A protein surface that mixes helices with loops sets a binder a mixed chemical problem. Carboxylates and exposed backbone carbonyls need polar partners to replace the water they lose, while the hydrocarbon beside them needs a close nonpolar fit. The target here is a Dyella protein annotated as "Pathogenicity locus", possibly a single domain of it, and the binder is an antibody Fv.

Target sequence: MEQFSDWERGCLLDVPGIGLAVVSRLEQIGICTLDQLADAEVDDVLLQISTLLGAACWRTSPQARVAVMLAVALARHSAPLASSR

Starting design: VH: EVQLLESGGGVVQPGGSLRLSCAASGFTVIENSMNWVRQAPGRGLEWVSAIQRLIDTTYYADSVKGRFTISRDNSKNTLYLQMNSLRAEDTAVYYCAKKSLLITLSGLHVAIAYWGQGTLVTVSS VL: DIVMTQSPLSLPVTPGEPASISCRSSQSLVRRSGNSFLDWYLQKPGQSPQLLIYLASNRYSGVPDRFSGSGSGTDFTLKISRVEAEDVGVYYCMQSVGPTYTFGQGTRLEIK

Predicted structure:
């Protein structure tokens, strides 16, 4: 399973409200770069993670939604300009 | 209220060791990326080291790699800088600093926003 | 490492006049958002550094509006529209891309 680089993980974890669990879940659903995360839609991420966990209540958690919203916002903010496709 | 209180500075001979402490209040050290920044007398600011929020990933300026170790004790809510093999050029005021989340119209940013008063380290023969 | 170069290094200013400080980075600080990861700090005499400007142009809380930042990519400017006695100190730019950080050499602003 591919992982965020140390720098990318650091960017995410710098944000209060983003925890280790959310970062791990992003990797488990196949998001392992800030470029991929910047292209993601919050509702799609929430659905994929809740499906992975088999826990629909996680998808409706305000804390989970805030964490994913912050993660996508951070990625759109910090991703390198010259990313590959 | 966020407060950062450095201590442990003093006079030491070249090759010696010191451990700096930064006692934190108003926030928890593990929940924030923490930094050390130094300033030699009459000189500019130099970033020294950081420890990542939540995990033990650490970063160092090239000038201190292999000689300095940043760490924290979560039970004491305290950040440390262990300085070994000290050199005259390590003489400086050492600041503890905390990043904060800043929200703008264009998004969010995490920047160094809170600083302690500093502690003086003098490396002299 | 990203090298940050400030000019001038010493800036004597008459009270009430404008001041301008340049900062140049050795590589672009622009990210996907279009923001440049450049922060400005002020260290007043006998004090710890304080954040003034973040992301090139955003004033930190409590910073007077006579301070403004501009620029993008590699070239940045901090301006003070009318210098006051309390503005005396050393101004630093810093690249905030991370995970390591670098400051400019500092610009010492003095009242002449």
């Amino acid at each position: 399973m591919e992982q965020f680089s140390d720098w990318e993980r650091g960017c995410l974890l710098d944000v209060p409200g983003i925890g280790l669990a959310v970062v791990s879940r992003l990797e488990q659903i196949g998001i392992c770069t800030l470029d991929q995360l910047a292209d993601a839609e919050v509702d799609d991420v929430l659905l994929q993670i809740s499906t992975l966990l088999g826990a629909a209540c996680w998808r409706t958690s305000p804390q989970a939604r805030v964490a994913v919203m912050l993660a996508v916002a951070l990625a759109r903010h910090s991703a390198p300009l010259a990313s590959s496709r | 209220e966020v407060q950062l209180l450095e201590s442990g500075g003093g006079v030491v001979q070249p090759g010696g060791s010191l451990r700096l402490s930064c006692a934190a209040s108003g926030f928890t050290v593990i929940e924030n990326s923490m930094n050390w920044v130094r300033q030699a007398p009459g000189r500019g600011l130099e970033w020294v080291s950081a420890i990542q929020r939540l995990i033990d990933t650490t970063y160092y300026a090239d000038s201190v790699k292999g000689r300095f170790t940043i760490s924290r004790d979560n039970s004491k809510n305290t950040l440390y800088l262990q300085m070994n093999s000290l050199r005259a050029e390590d003489t400086a005021v050492y600041y503890c600093a905390k990043k904060s989340l800043l929200i703008t119209l264009s998004g969010l940013h995490v920047a160094i926003a809170y600083w302690g008063q500093g502690t003086l380290v003098t490396v002299s023969s | 490492d990203i090298v940050m170069t400030q000019s001038p290094l010493s800036l004597p200013v008459t009270p009430g006049e404008p001041a301008s400080i340049s900062c140049r980075s050795s590589q672009s600080l622009v990210r996907r958002s279009g923001n440049s990861f450049l922060d400005w700090y002020l260290q007043k005499p006998g004090q710890s550094p304080q954040l003034l400007i973040y992301l090139a142009s955003n004033r930190y809380s409590g910073v007077p509006d006579r301070f403004s930042g501009s620029g993008s990519g590699t070239d940045f400017t901090l301006k003070i529209s009318r210098v006051e006695a309390e503005d005396v100190g050393v101004y630093y730019c810093m690249q905030s891309v991370g995970p390591t950080y670098t400051f400019g050499q500092g610009t010492r602003l003095e009242i002449k």

All structures and binding outcomes described here come from computational prediction, and none is measured in the laboratory. Residues are numbered sequentially along each chain, without a standard antibody scheme. Binder residues are marked VH or VL.

In the starting model, CDR-H2 and part of CDR-H3 meet the target stretch from Gly10 to Leu20. CDR-L1 and other CDR-H3 residues gather around target His77 and the loop that follows it, while CDR-L3 reaches target Trp7. Each trial makes one mutation in the running best, which at first is the starting design.

With VL Leu55Phe swapped in, the binder is predicted to bind much like the running best. The CDR-L2 leucine rests against target His77, whereas the phenylalanine finds no lasting contact. VL Ser33 and VL Asn35 gain hydrogen bonds to that histidine, which may offset the loss. The mutation is not kept.

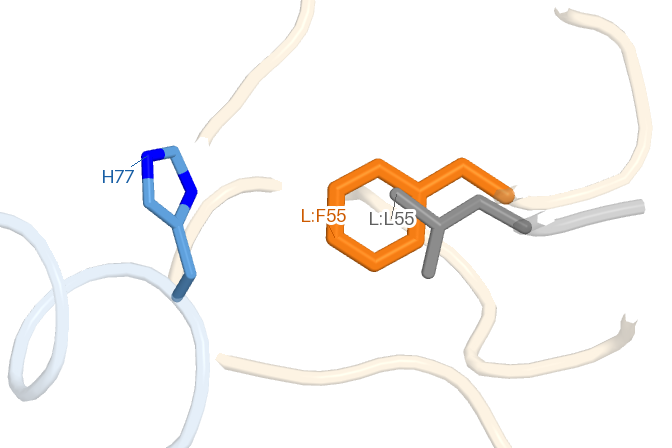
VL Leu55Phe is shown near target His77, with the old side chain gray, the new one orange and the target's residues blue, as in every close-up. Here and below, any dashes link polar atoms that lie close in one sampled model; the text counts only contacts that most of the models share.

The VH Val110Lys variant is expected to associate far less readily than the running best. The CDR-H3 valine lies against target Asp14, and with lysine the complex can no longer be modelled with confidence. A positive charge beside an aspartate might seem attractive, but VH Lys99 already pairs with it, and a long charged chain may be hard to accommodate here.

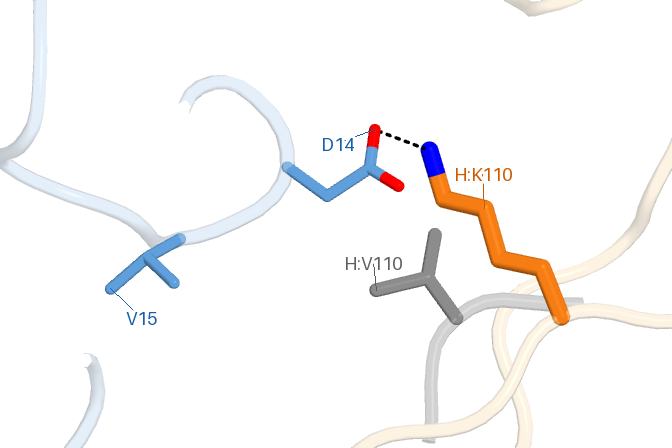
VH Val110Lys is shown with target Asp14 and Val15.

Predicted affinity after VH Leu54Met stands below that of the running best. This CDR-H2 leucine only grazes target Leu13, Ile18 and Gly19, and methionine holds no steady contact. A branched side chain may fit this edge, or support its own loop, better than a flexible one, although such faint contacts are thin evidence.

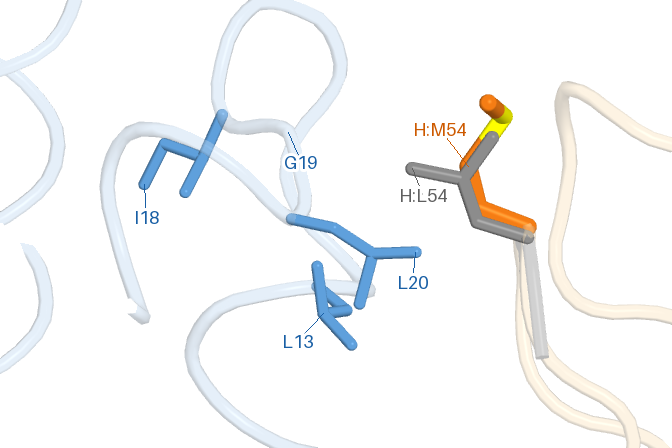
VH Leu54Met is shown with target Leu13, Ile18, Gly19 and Leu20.

For the VH Arg53Tyr variant, the prediction is much poorer binding. The CDR-H2 arginine hydrogen-bonds to the backbone of target Leu13, Val15 and Ile18 while lying against Leu13 and Asp14. With tyrosine, no reliable binding arrangement emerges. A guanidinium group can donate to several carbonyls at once, a role that a rigid ring with one hydroxyl is unlikely to fill.

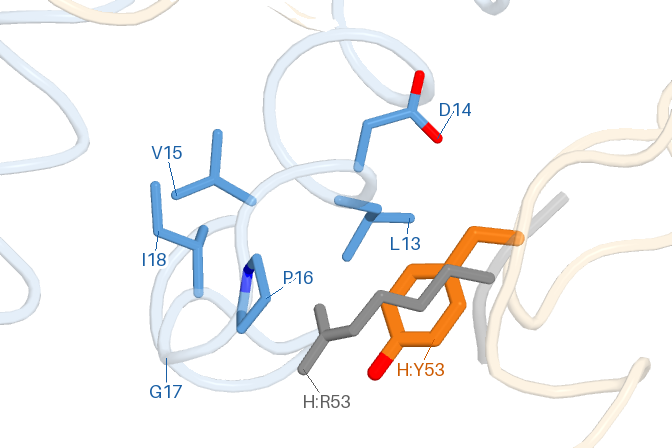
VH Arg53Tyr is shown beside the target segment from Leu13 to Ile18.

Introducing VH Leu108Ser yields a weaker binder in the prediction. The CDR-H3 leucine presses against target Leu74, and its backbone forms a hydrogen bond with target His77. Serine retains neither interaction and merely brushes Leu70 and His77. A small polar group probably leaves this hydrophobic face of the helix poorly covered.

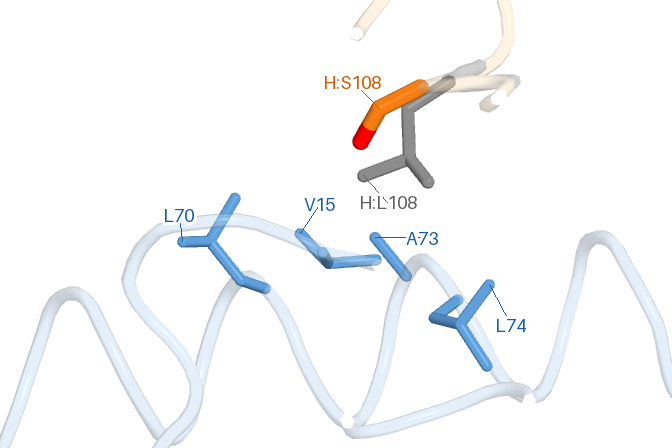
VH Leu108Ser is shown with target Val15, Leu70, Ala73 and Leu74.

The VH Ile55Val variant is computed to associate about as readily as the running best. Both side chains contact target Leu13 and Leu20 from CDR-H2, so the extra carbon of isoleucine appears dispensable. With no gain, the starting design remains the running best.

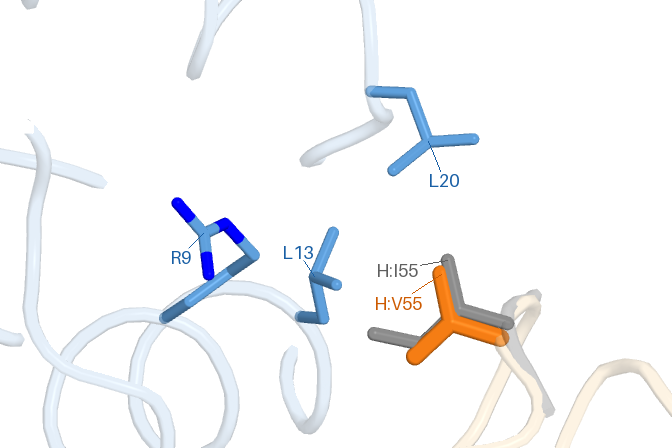
VH Ile55Val is shown with target Arg9, Leu13 and Leu20.

After VH Gln52Asn, modelled affinity stands above that of the running best. The shorter CDR-H2 amide still touches target Gly10 and hydrogen-bonds to target Asp14, though it gives up glutamine's bond to the Gly10 backbone. Its neighbor VH Arg53 gains a backbone hydrogen bond to Asp14 and contacts with target Val15 and Pro16. Against this, Asp14 loses its hydrogen bond from VH Ser33 and its salt bridge with VH Lys99, and VH Ile55 leaves target Leu20. The shorter side chain may let the arginine settle closer to the target loop, outweighing these losses. The mutation is carried forward.

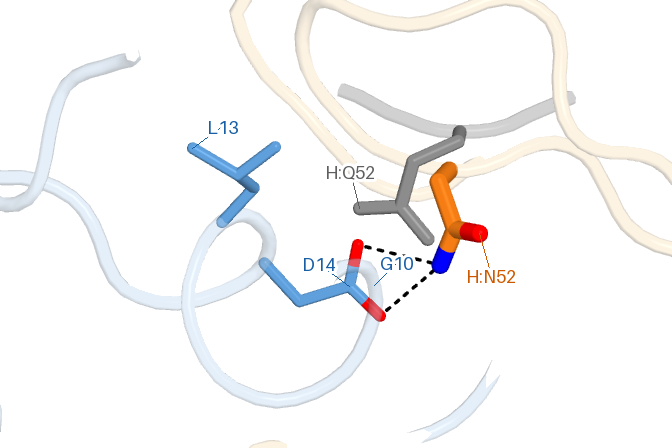
VH Gln52Asn is shown with target Gly10, Leu13 and Asp14.

The VL Gly98Phe variant is predicted to bind the target about as well as the running best. The CDR-L3 glycine hardly reaches target Trp7, whereas phenylalanine makes a backbone hydrogen bond to it and spreads across Trp7, Gly10, Cys11 and Asp14. VH Ser33 and VH Lys99 also recover their bonds to Asp14, and VH Val110 meets target Val15. The contacts do not explain why this larger interface brings no benefit, and glycine is retained.

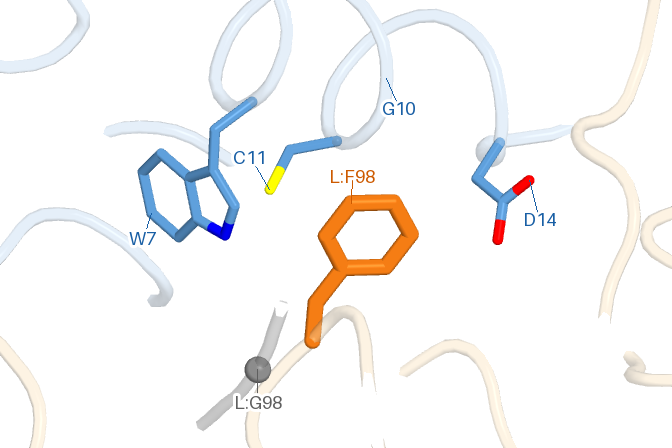
VL Gly98Phe is shown with target Trp7, Gly10, Cys11 and Asp14.

Swapping in VH Val110Tyr leaves a far weaker predicted binder. In the running best, the valine has only glancing contact with target Asp14 and Val15, and the tyrosine variant gives no trustworthy model of the complex. Any space beside the valine seems unable to take a bulky ring with a polar tip. As with lysine, both size and polarity could be responsible.

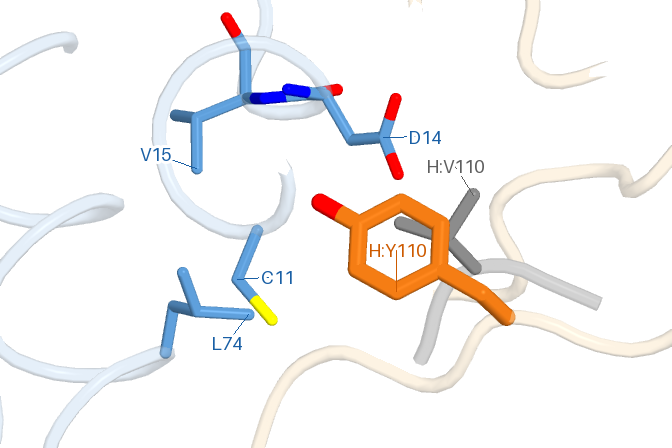
VH Val110Tyr is shown with target Cys11, Asp14, Val15 and Leu74.

The VH Thr57Ala variant is modelled as associating far less readily than the running best. The CDR-H2 threonine just skims target Asp6, alanine has no persistent partner, and VH Lys99 even regains its salt bridge with target Asp14. These contacts do not account for so large a drop. The threonine's hydroxyl or branching may help to shape CDR-H2, but this is conjecture.

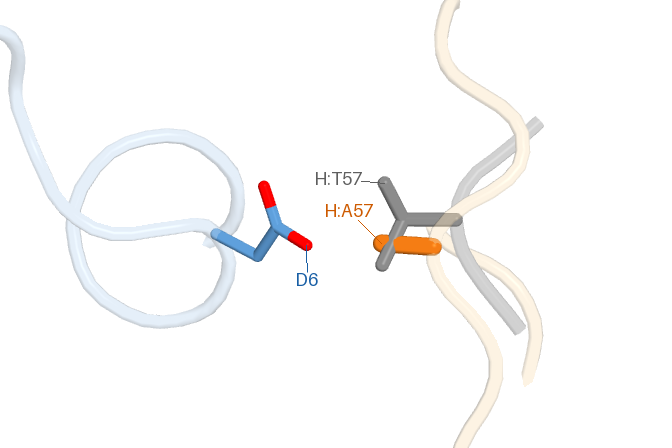
VH Thr57Ala is shown with target Asp6.

Computed affinity after VH Val110Leu rises above that of the running best. Leucine sits firmly against target Asp14, where valine makes only marginal contact. Elsewhere, VL Arg31 gains contact with target Pro80, and VL Ser33 hydrogen-bonds to the backbone of target His77. Taken with the lysine and tyrosine results, this suggests a space that accepts a little more aliphatic bulk but not a large polar or charged group. Leucine joins VH Asn52 in the running best.

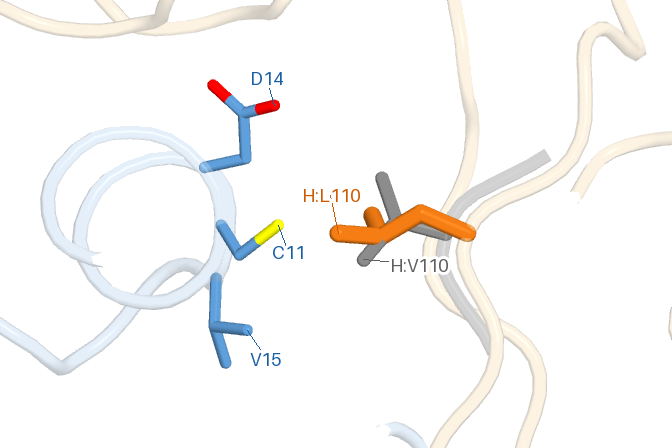
VH Val110Leu is shown with target Cys11, Asp14 and Val15.

With VH Arg53Thr, the expectation is much worse binding. Threonine still touches target Leu13 and Asp14 and forms a hydrogen bond to Asp14, but the arginine's bonds to the backbone of Leu13, Val15 and Ile18 disappear. The surrounding contacts shift as well: VH Asn52 leaves Asp14 for the backbone of target Asp6, and VH Leu54 replaces VH Ile55 against Leu13. Since a large and a small replacement both fare badly, arginine's combination of reach, charge and hydrogen-bond donors is probably what this loop requires.

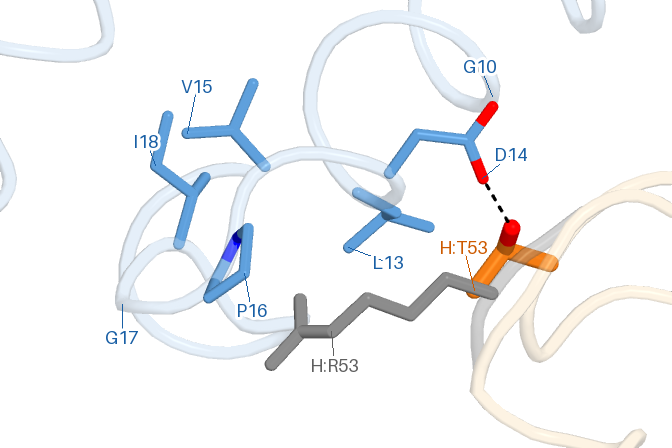
VH Arg53Thr is shown with target Gly10 and the segment from Leu13 to Ile18.

Substituting VH His109Gln gives a binder predicted to match the running best. The CDR-H3 histidine both touches and hydrogen-bonds to target His77, which glutamine scarcely reaches. VL Ser33 trades its bond to the His77 backbone for one to the side chain, and VL Arg31 loses target Pro80. The histidine pair thus seems replaceable, perhaps because the serine compensates, but the mutation is not adopted.

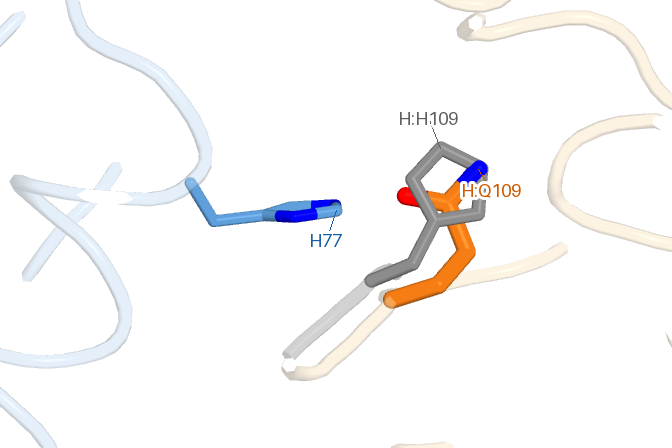
VH His109Gln is shown with target His77.

The VL Phe37Leu variant is predicted to associate more readily than the running best. Either CDR-L1 side chain lies against target His77, so the differences arise nearby. VH Leu108 and VL Arg31 now press against His77, and VH Asn52 gains a hydrogen bond to the backbone of target Gly10. Meanwhile, the VH Leu108 backbone loses its bond to His77, and VL Ser33 disengages from that residue. Removing the ring plausibly gives the histidine room to nestle between the two chains. This mutation is carried forward.

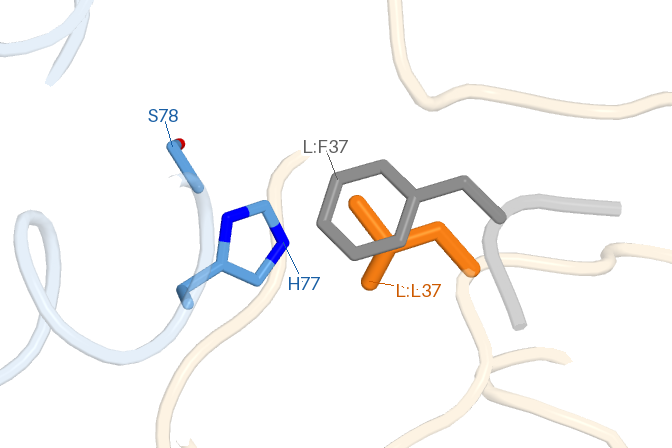
VL Phe37Leu is shown with target His77 and Ser78.

Expected affinity after VH Leu101Phe stays level with that of the running best. The CDR-H3 leucine covers target Val15 and Pro16, and phenylalanine does the same while extending to target Leu70. This nonpolar patch appears to tolerate a larger group without rewarding it, so leucine stays.

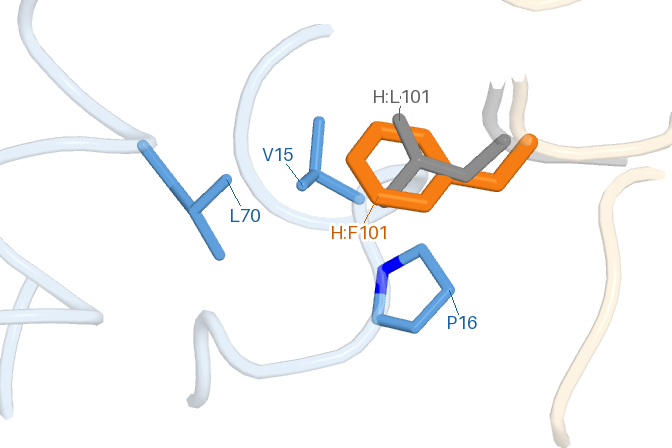
VH Leu101Phe is shown with target Val15, Pro16 and Leu70.

For VL Arg32Met, predicted binding is about the same. Methionine loses the CDR-L1 arginine's salt bridge with target Asp39 and its contact with Pro80. It preserves the contacts with target Ala38, Arg76 and Ala79, along with the main-chain hydrogen bonds to the latter two. The position therefore seems to work through its backbone and the nonpolar length of its side chain more than through charge. The running best is unchanged.

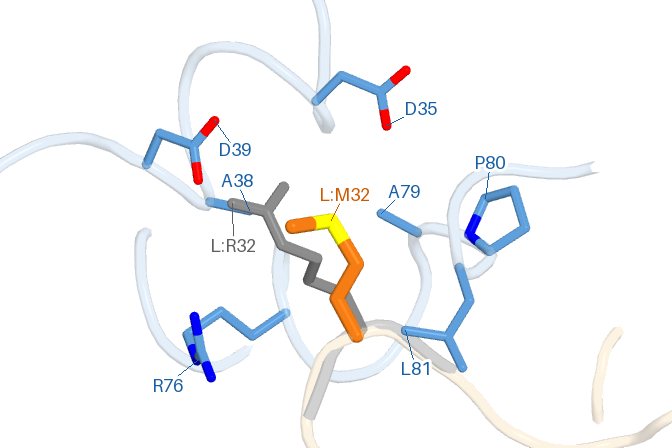
VL Arg32Met is shown with target Asp35, Ala38, Asp39, Arg76, Ala79, Pro80 and Leu81.

With VL Leu37Val in place, the modelled binder is about as strong as the running best. Valine maintains the contact with target His77, and VH His109 now also leans against that residue. A smaller aliphatic group apparently suffices, but it offers no advantage and leucine is kept.

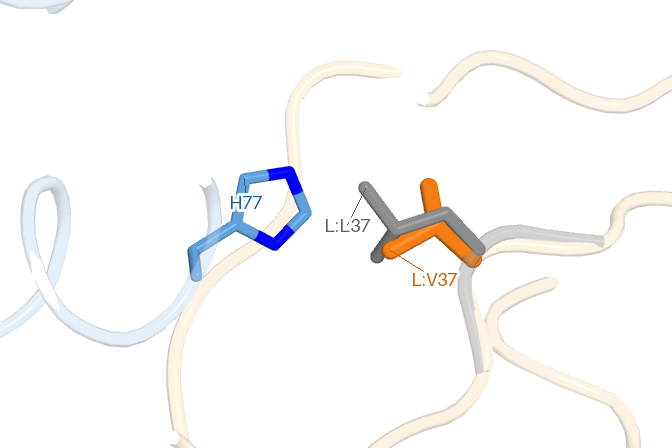
VL Leu37Val is shown with target His77.

The VL Leu37Tyr variant is computed to associate far less readily than the running best. Tyrosine keeps the contact with target His77 and adds a hydrogen bond to it. However, His77 loses its contact with VH Leu108 and its bond to VH His109, and VL Arg31 separates from target Pro80. Since phenylalanine also ranks below leucine, an aromatic ring probably crowds this junction, and the hydroxyl may further draw the histidine away from its other partners.

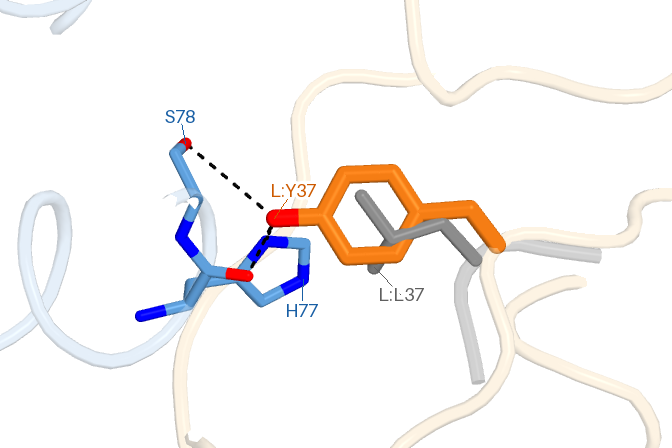
VL Leu37Tyr is shown with target His77 and Ser78.

The best design overall carries VH Gln52Asn/Val110Leu and VL Phe37Leu. It is predicted to bind far better than the starting design, and its interface is modelled with confidence.

Final design: VH: EVQLLESGGGVVQPGGSLRLSCAASGFTVIENSMNWVRQAPGRGLEWVSAINRLIDTTYYADSVKGRFTISRDNSKNTLYLQMNSLRAEDTAVYYCAKKSLLITLSGLHLAIAYWGQGTLVTVSS VL: DIVMTQSPLSLPVTPGEPASISCRSSQSLVRRSGNSLLDWYLQKPGQSPQLLIYLASNRYSGVPDRFSGSGSGTDFTLKISRVEAEDVGVYYCMQSVGPTYTFGQGTRLEIK

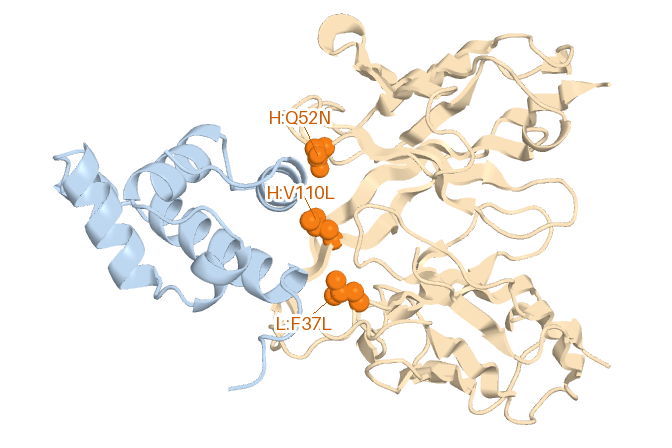
The whole final complex is shown with the target pale blue, the binder pale orange and the side chains that differ from the start as orange spheres.

The predictions favor a binder that holds this target at two centers. At the first, around target Asp14 and the loop after it, they favor arginine at VH 53 to bond with the backbone, the short amide of asparagine at VH 52, and a medium aliphatic side chain, preferably leucine, at VH 110. VH Leu54 and VH Thr57 are best retained despite their faint contacts. At the second, around target His77, they favor leucine at VH 108 against the hydrophobic helix face, leucine or valine at VL 37, and main-chain pairing of CDR-L1 with target Arg76 and Ala79.

The models are more permissive at VH 55, 101 and 109 and at VL 32, 55 and 98, where the replacements tried make little difference. They disfavor replacing VH Arg53, placing lysine or tyrosine at VH 110, putting a small polar residue at VH 108, and using an aromatic ring, especially tyrosine, at VL 37. Throughout, the predicted gains come from modest adjustments of side-chain size and shape, while an added contact or salt bridge is by itself a poor guide.